# Side-chain replacements in a nanobody against mannose-1-phosphate guanylyltransferase/mannose-6-phosphate isomerase

Target sequence, possibly a single domain of the enzyme: MQGFVDNIEALTEQNEDFRRVLYTGHNLQLVLMTLQPGDEIGEEVHDDRDQFFRIEVGSGEIWIDGKANQVKADDGIIVPQGASHNVVNTGKEPLRLYTIYGPPEHIDGTVHATAADAETGHEHFDGKTTE

Starting nanobody (VHH) sequence: QLQLVESGGGLVQPGGSLRLSCEASGFTVSTSYNGWYRQAPGKQRELVAFIFMRGSTYYADSVKGRFTISRDNAKNTVYLQMNSLRPEDTAIYYCATRLPNDDDTGKLPEYWGKGTPVTVSS

Predicted complex (target, then binder):
């Protein structure tokens, strides 16, 4: 197996897709996200996974169990399983981040070019890893 | 001039219903972030329900399944439908909004209404 070794900051800064799955292991899934101003991931609860976020560019908010938290570049965020959450780009520039699901949420290789594509293109992890 | 005007509060029996209205002027509710908060005597103000710009919603655990936040863009109004009311829901209810701004910090200015009182008592 080769695994994944790359500059995640650079990949995150260059990403133009709302969601792009980069690598899917059995227990971790690495996903790039870019939210345009006013975009949001959407209020949701993951009963079966923790989720890590790292902000690389921009600023916005993460709501965790009804509490708004300001976030900016270099902030790290952990949303534990069972917490209600939403990431919102409240700024005027793209919010560029990567996230790690533990375990995977999305089908390996999934790309949603826009937030609208993500709203209509529902999919869920099918057990198939990158390697 | 930005204004938020709440209405629809009053006295209601336990198990009853009320619909609160928050009429906005000076900005558009569909391009802002809107919430209902409440404050009972001697207590901290708490978030009750929130609607994000894209339409997803959050509810406090104490009101889930009983309250519904919504907006009517044609009337520029945010609503809180309150069903199965309990004495513990007695409070002053406030509409609040957060507006996008030109500041690149992501910090949104907040605006508050004056509140509408709700009393749930037999």
């Amino acid at each position: 197996m080769q695994g994944f070794v790359d500059n995640i900051e650079a990949l995150t800064e260059q990403n133009e897709d709302f969601r792009r799955v980069l690598y899917t292991g059995h227990n971790l899934q690495l996903v790039l996200m870019t939210l345009q101003p006013g975009d949001e991931i959407g209020e949701e609860v993951h009963d079966d996974r923790d989720q890590f976020f790292r902000i690389e560019v921009g600023s916005g908010e993460i709501w965790i169990d009804g509490k708004a938290n300001q976030v900016k570049a270099d902030d790290g965020i952990i949303v534990p399983q069972g917490a209600s959450h939403n990431v919102v780009n409240t700024g005027k520039e793209p919010l560029r981040l990567y996230t790690i699901y533990g375990p995977p949420e999305h089908i390996d290789g999934t790309v949603h070019a826009t937030a609208a594509d993500a709203e209509t293109g529902h999919e869920h992890f099918d057990g198939k890893t990158t390697e | 001039q930005l204004q938020l005007v709440e209405s629809g509060g009053g006295l209601v029996q336990p198990g009853g219903s009320l619909r609160l209205s928050c009429e906005a002027s000076g900005f558009t509710v569909s391009t802002s972030y809107n919430g209902w908060y409440r404050q009972a005597p001697g207590k901290q103000r708490e978030l009750v329900a929130f609607i994000f710009m894209r339409g997803s919603t959050y509810y406090a655990d104490s009101v889930k399944g009983r309250f519904t936040i919504s907006r009517d863009n044609a009337k520029n109004t945010v609503y809180l439908q309150m069903n199965s009311l309990r004495p513990e829901d007695t409070a002053i209810y406030y509409c609040a909004t957060r507006l996008p701004n030109d500041d690149d910090t992501g910090k949104l200015p907040e605006y508050w209404g004056k509140g509408t009182p709700v009393t749930v008592s037999s």

The site spans strands and loops of the target, where W63, V88 and T90 lie among acidic residues that include D39, E40, E43, E61 and D65. In the starting nanobody, CDR2 residues F50 and F52 rest against target W63, while CDR3 reaches target S59, E61, T90 and K92. Residues are numbered sequentially along each chain, without an antibody numbering scheme.

All structures and effects on binding described here are computed predictions, and none is a laboratory measurement. Each step makes replacements in the nanobody and is compared with the parent sequence, the best design up to that point.

## CDR3 and the target loops

Step 1, P109K, is predicted to be advantageous, and the variant becomes the parent sequence. Neither proline nor lysine at this CDR3 position holds a steady contact with the target. Elsewhere, nanobody L47 meets target W63, nanobody R54 trades a hydrogen bond with target E40 for one with target P37, and nanobody D104 loses its bond to target S59. These shifts do not clearly explain the gain.

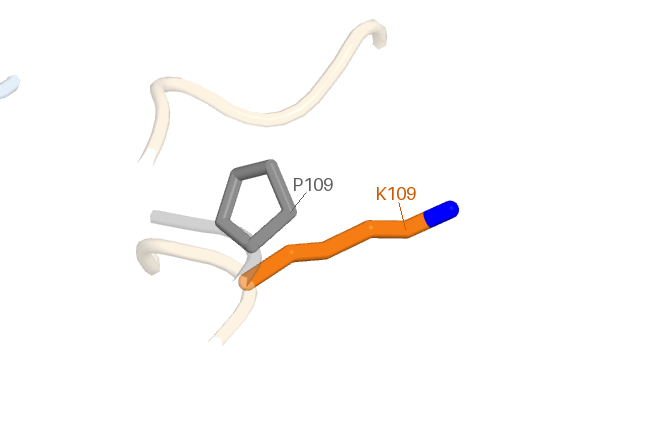
P109K is shown with the old side chain in gray and the new one in orange; target residues are blue in close-ups, but none is near enough to be drawn here. These views use one predicted model apiece and draw its polar contacts as dashes; the description keeps to bonds found in a majority of the models.

Step 2 combines L99I with D102W and is predicted to be advantageous, so both replacements are carried forward. Position 99 has no steady target contact in either form. D102 forms a backbone hydrogen bond to target K92, whereas W102 lies against target P37, G38 and T90. A broad indole ring plausibly suits this patch of proline, exposed backbone and threonine, although its effect is not separated from that of L99I. In CDR2, M53 and R54 also gain backbone hydrogen bonds to target E40, and nanobody S56 bonds to the backbone of target E43.

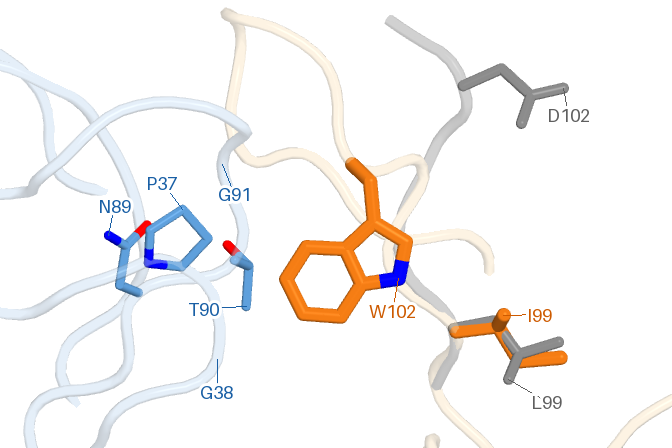
D102W and L99I are shown with target P37, G38, N89, T90 and G91, the old binder being laid onto the new pose.

## CDR2, CDR3 and the acidic surface

In step 3, R54A with K107E is predicted to be tolerated, with no clear change, and the parent sequence is retained. In CDR2, R54 forms a salt bridge with target D39 and hydrogen bonds with target G38 and E40. Alanine keeps only a close contact with target E40, but new hydrogen bonds to that residue from nanobody G55 and S56 may compensate. CDR3 position 107 only grazes target Q70, whichever charge it carries.

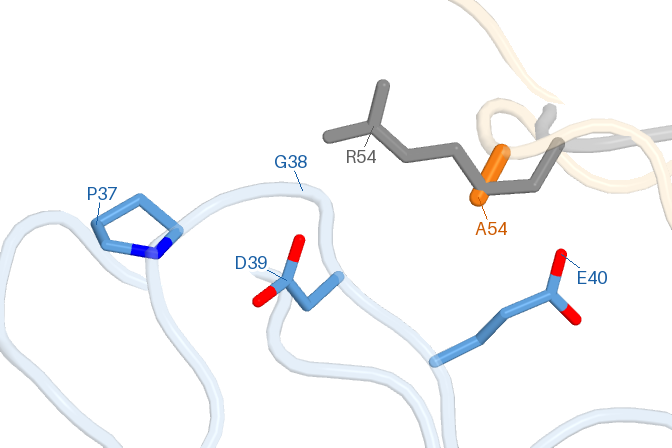
R54A is shown beside target P37, G38, D39 and E40.

The pairing of S56R and L108H in step 4 is predicted to be severely damaging and is dropped. In the parent sequence, S56 sits against target E43 and bonds to its backbone, while CDR3 residue L108 covers target E61 and T90. The variant cannot be placed reliably on the target, so its contacts are unknown. Arginine may be too large despite the acidic surroundings, or histidine too polar to stand in for leucine.

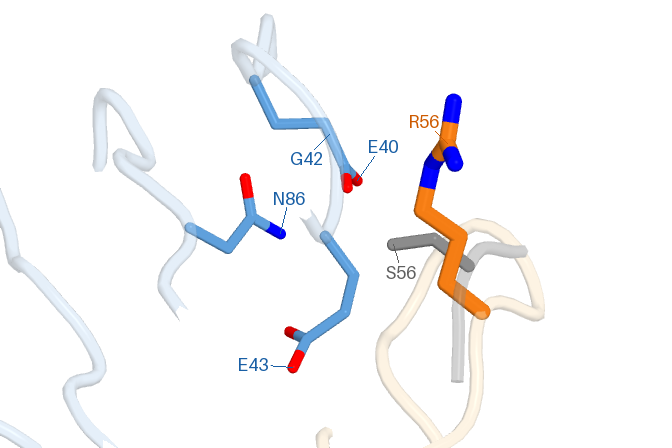
S56R is shown with target E40, G42, E43 and N86.

## The aromatic contacts

Step 5 introduces F52L and S56Y, a combination predicted to be severely damaging, and neither is kept. F52 occupies a central position, touching target E40, E43, W63, N86 and V88, with nanobody S56 beside target E43. No dependable binding mode emerges for the variant. Leucine may underfill the space of the ring and tyrosine may overfill that of the serine, but the effects cannot be separated.

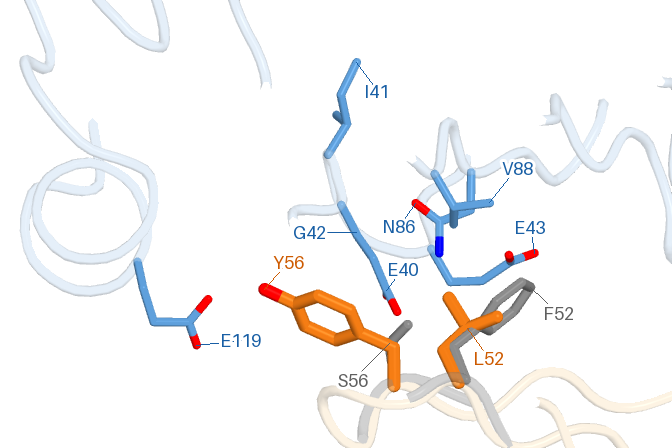
F52L and S56Y are laid onto the earlier design's pose, near target residues including E40, E43, N86 and V88.

W102Y alone, in step 6, is predicted to be strongly damaging, so tryptophan stays. Tyrosine still meets target P37 and G38, but contacts target G91 and K92 in place of T90. Nanobody P100 also loses its contact with target T90. This suggests that an aromatic ring alone is insufficient, and that the larger indole helps seat CDR3 against that threonine.

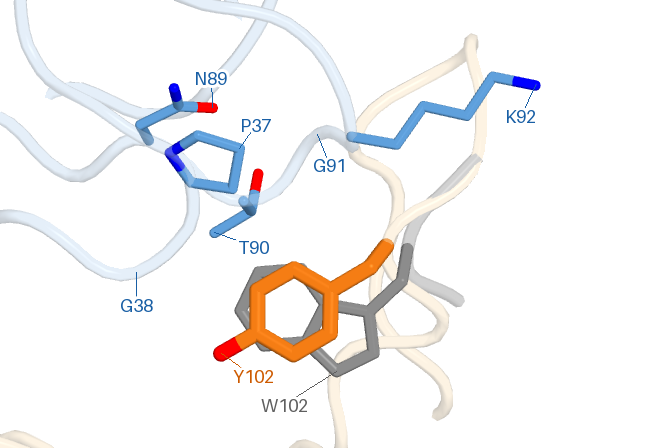
W102Y is shown among target P37, G38, N89, T90, G91 and K92.

Step 7, Y33K with Y58F, is predicted to be severely damaging and is discarded. Y33 in CDR1 lies over target V88 and T90. Y58 in CDR2 rests against target E43, D65, G66 and S84, and hydrogen bonds to the backbone of target D65. The variant has no trustworthy modelled position. Lysine brings charge to a fairly nonpolar patch and phenylalanine lacks the bonding hydroxyl, so either could contribute.

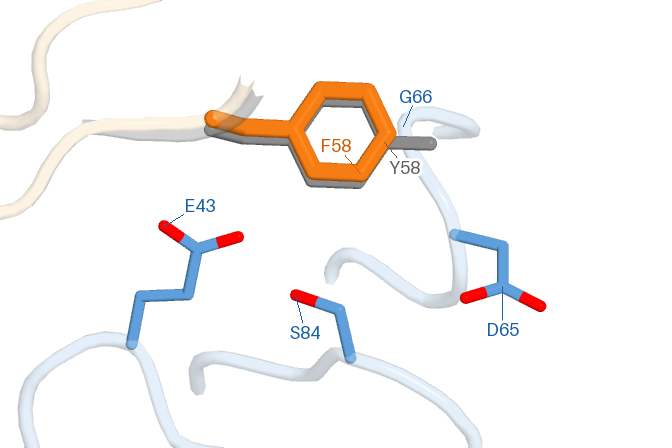
Y58F is shown with target E43, D65, G66 and S84.

In step 8, F52Y and W102Q together are predicted to be severely damaging, leaving the parent sequence unchanged. The original rings engage separate patches, F52 around target W63 and V88, and nanobody W102 around target P37 and T90. With both replaced, the arrangement of the complex is uncertain. An added hydroxyl may fit poorly at position 52, while glutamine offers far less flat surface than tryptophan.

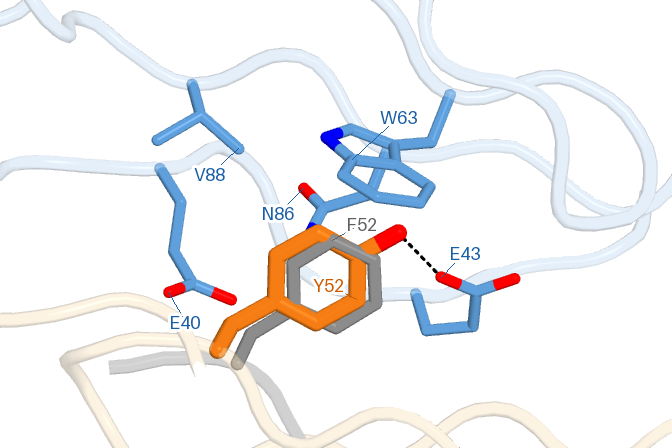
F52Y is shown against target E40, E43, W63, N86 and V88.

## Hydrogen bonds from CDR3 and CDR2

Step 9 joins G106T to K107E and is predicted to be strongly damaging; the pair is not adopted. The backbone of G106 hydrogen bonds to target S59, Q70 and T90, whereas threonine merely leans on target S59. Position 107 remains at the fringe of target Q70, and nanobody S56 shifts from target E43 to E40. Because K107E is tolerated in step 3, G106T is the likelier cause, perhaps because a branched side chain prevents close backbone approach.

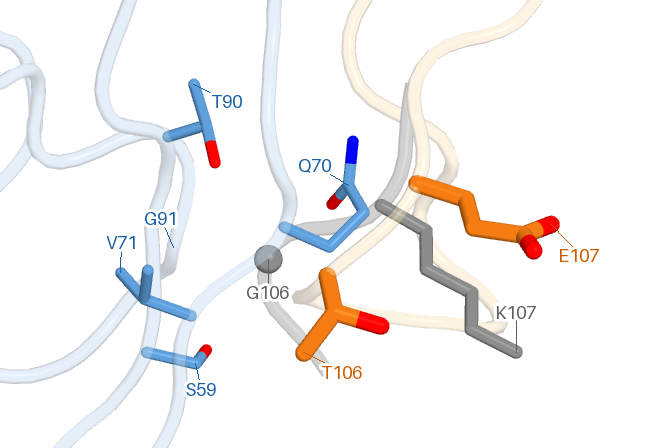
G106T and K107E are shown with target S59, Q70, V71, T90 and G91.

R54A on its own, in step 10, is predicted to be tolerated, an essentially neutral change that is not carried forward. The salt bridge with target D39 and the hydrogen bonds from position 54 again disappear, while nanobody S56 gains bonds to target E40 and N86. The arginine therefore appears dispensable, possibly because its neighbour supplies other polar contacts.

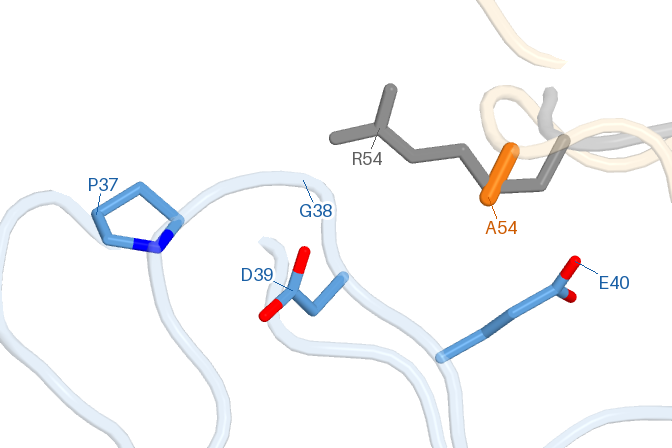
The single replacement R54A is shown near target P37, G38, D39 and E40.

Step 11, S56D with Y58R, is predicted to be severely damaging and is set aside. Both original residues touch target E43 and hydrogen bond to the target backbone, but the variant finds no reliable placement. Aspartate may be repelled by the nearby target glutamates. Arginine complements their charge, yet may not reproduce the fit of the tyrosine ring over target D65 and G66.

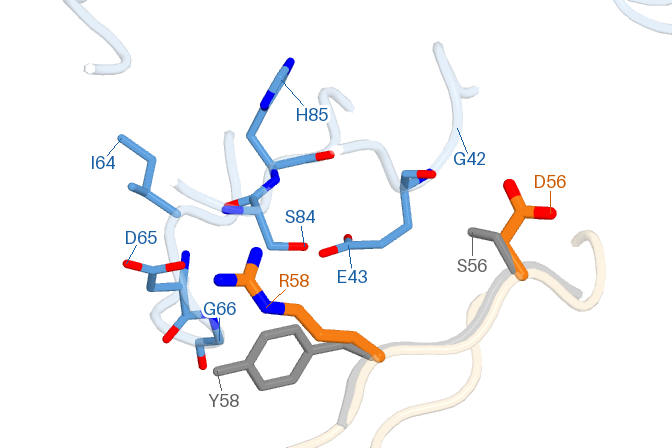
Y58R and S56D are laid onto the earlier design's pose, with target residues including E43, D65, G66 and S84.

The serine replacements of step 12, R54S and G106S, are predicted to be severely damaging, and the parent sequence stands. The modelled complex is too uncertain to show what becomes of the bonds from R54 around target D39, or from nanobody G106 to target S59, Q70 and T90. Since position 54 accepts alanine, loss of the glycine is the more plausible cause, although neither serine is examined alone.

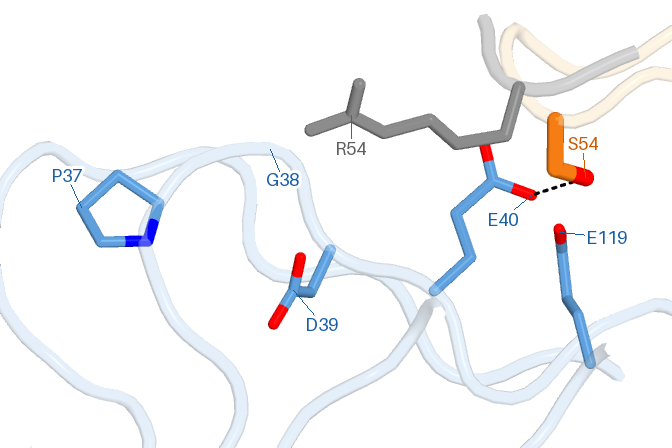
R54S is shown with target P37, G38, D39, E40 and E119.

## The target strand from S59 to W63

Step 13, F50I, is predicted to be strongly damaging and is not retained. Both side chains contact target W63, but a branched aliphatic group probably matches the indole less well than a phenyl ring does. The changes extend into CDR3, where W102 leaves target T90 and nanobody D103 loses its backbone bond to target K92. New contacts, including a salt bridge from nanobody R54 to target E119, evidently do not compensate.

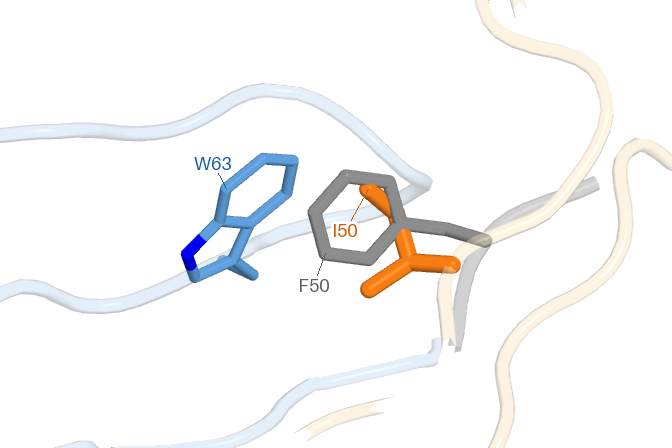
F50I is shown next to target W63.

F52W, the only replacement in step 14, is predicted to be severely damaging, so phenylalanine remains. F52 fits among target E40, E43, W63, N86 and V88, whereas the tryptophan variant yields no convincing complex. The space seems unable to take a larger ring. Together with the paired leucine and tyrosine variants, this suggests a close shape preference for phenylalanine.

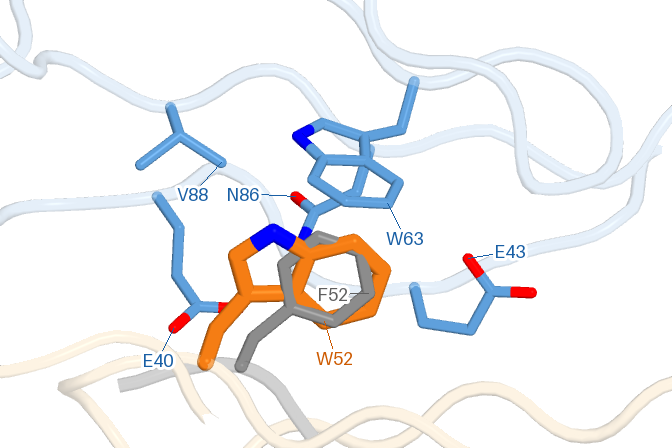
F52W is shown among target E40, E43, W63, N86 and V88.

In step 15, T105R is predicted to be severely damaging and is dropped. T105 bonds to target S59 through its backbone, and the variant cannot be positioned with confidence. That contact alone does not explain a side-chain preference; threonine may support the local shape of CDR3, or arginine may lack room.

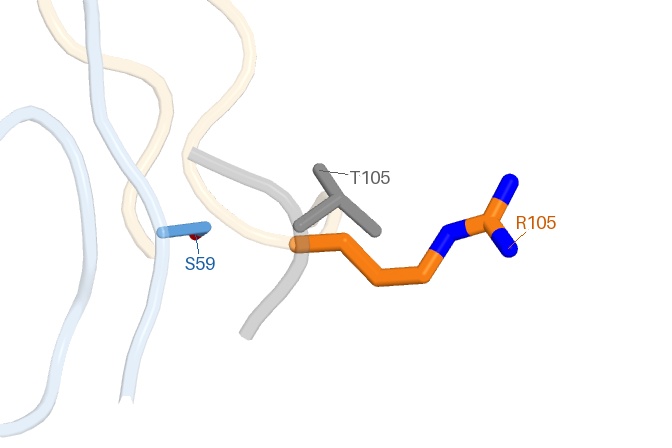
T105R is shown beside target S59.

Step 16, R98Y in CDR3, is predicted to be damaging, and arginine is kept. R98 forms a salt bridge with target E61 and lies along target W63. Tyrosine preserves the latter contact but cannot pair with the charge, which probably accounts for the loss, despite closer contact between nanobody K107 and target Q70.

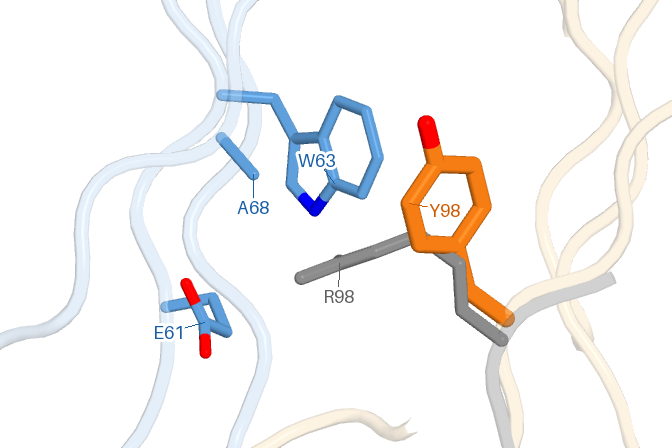
R98Y is shown with target E61, W63 and A68.

## The margins of the site

Step 17 combines Y58F with W102E and is predicted to be damaging, so neither is adopted. F58 stays against target E43, D65 and G66, but loses the hydrogen bond to target D65 and the contact with target S84. Nanobody E102 gives up the patch at target P37, G38 and T90 for a salt bridge and backbone hydrogen bond with target K92. That charge pair may explain why the penalty is milder than for W102Y, though the share of each replacement is unresolved.

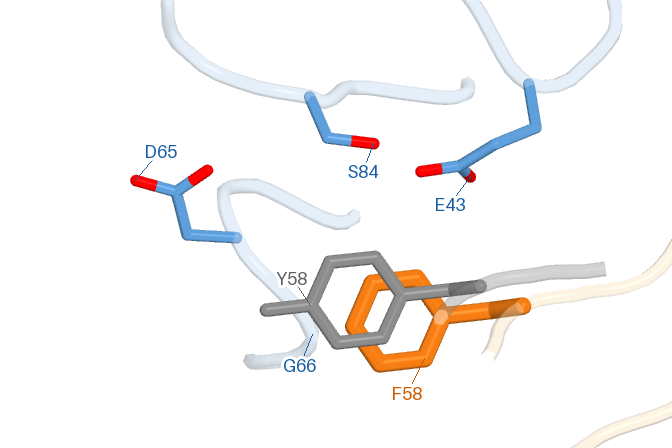
Y58F is shown alongside target E43, D65, G66 and S84.

In step 18, N101L with K107E is predicted to be advantageous, and both enter the parent sequence. CDR3 position 101 has no steady target contact before or after, and position 107 still only brushes target Q70, so the contacts do not explain the gain. K107E makes no evident difference between steps 3 and 10, which hints at a role for N101L, perhaps through loop conformation, without establishing it.

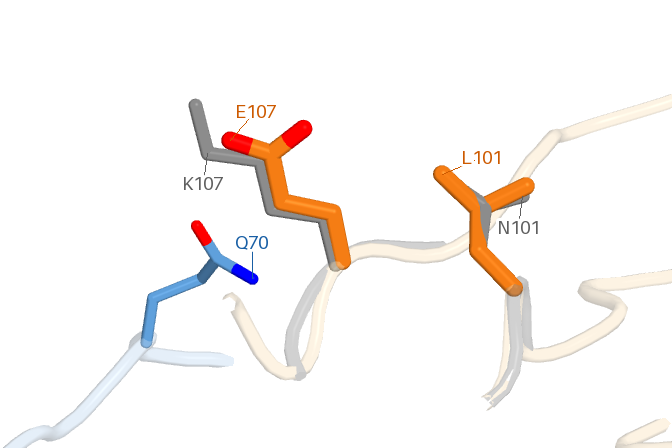
K107E and N101L are shown with target Q70.

## The whole interface

The best design is the product of step 18 and carries L99I, N101L, D102W, K107E and P109K. It is predicted to be far better than the starting nanobody, and its interface is modelled with confidence.

Final sequence: QLQLVESGGGLVQPGGSLRLSCEASGFTVSTSYNGWYRQAPGKQRELVAFIFMRGSTYYADSVKGRFTISRDNAKNTVYLQMNSLRPEDTAIYYCATRIPLWDDTGELKEYWGKGTPVTVSS

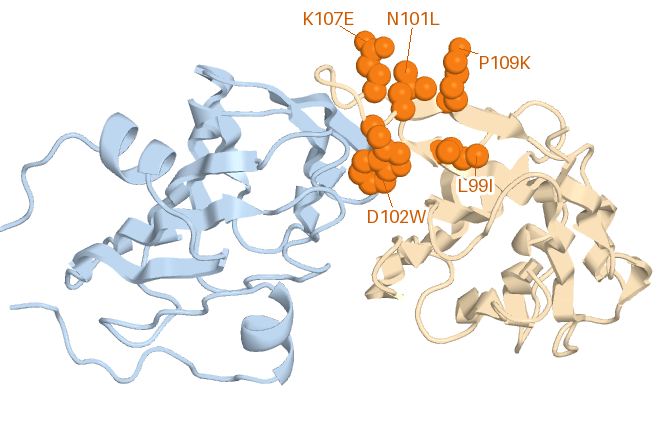
The final complex is shown with the target in pale blue, the nanobody in pale orange and the side chains that differ from the start as orange spheres.

The predictions favor a binder with closely fitted aromatic side chains: phenylalanine at positions 50 and 52 around target W63, and tryptophan at 102 across target P37, G38 and T90. They also favor arginine at 98, paired with target E61, and threonine at 105 in the CDR3 segment whose backbone bonds to target S59. Evidence from paired replacements, which is less certain, supports glycine at 106, a small serine at 56, tyrosine at 33 and 58, and leucine at 108.

The changes to avoid are those that resize the rings at 50, 52 and 102, add bulk where CDR3 approaches the target through its backbone, or remove the charge at 98. The acidic surface gives no general predicted reward for positive charge: every variant with a new arginine fares much worse, and nanobody R54 can give way to alanine. The predictions leave more freedom at binder positions 99, 101, 107 and 109, which make little or no contact with the target.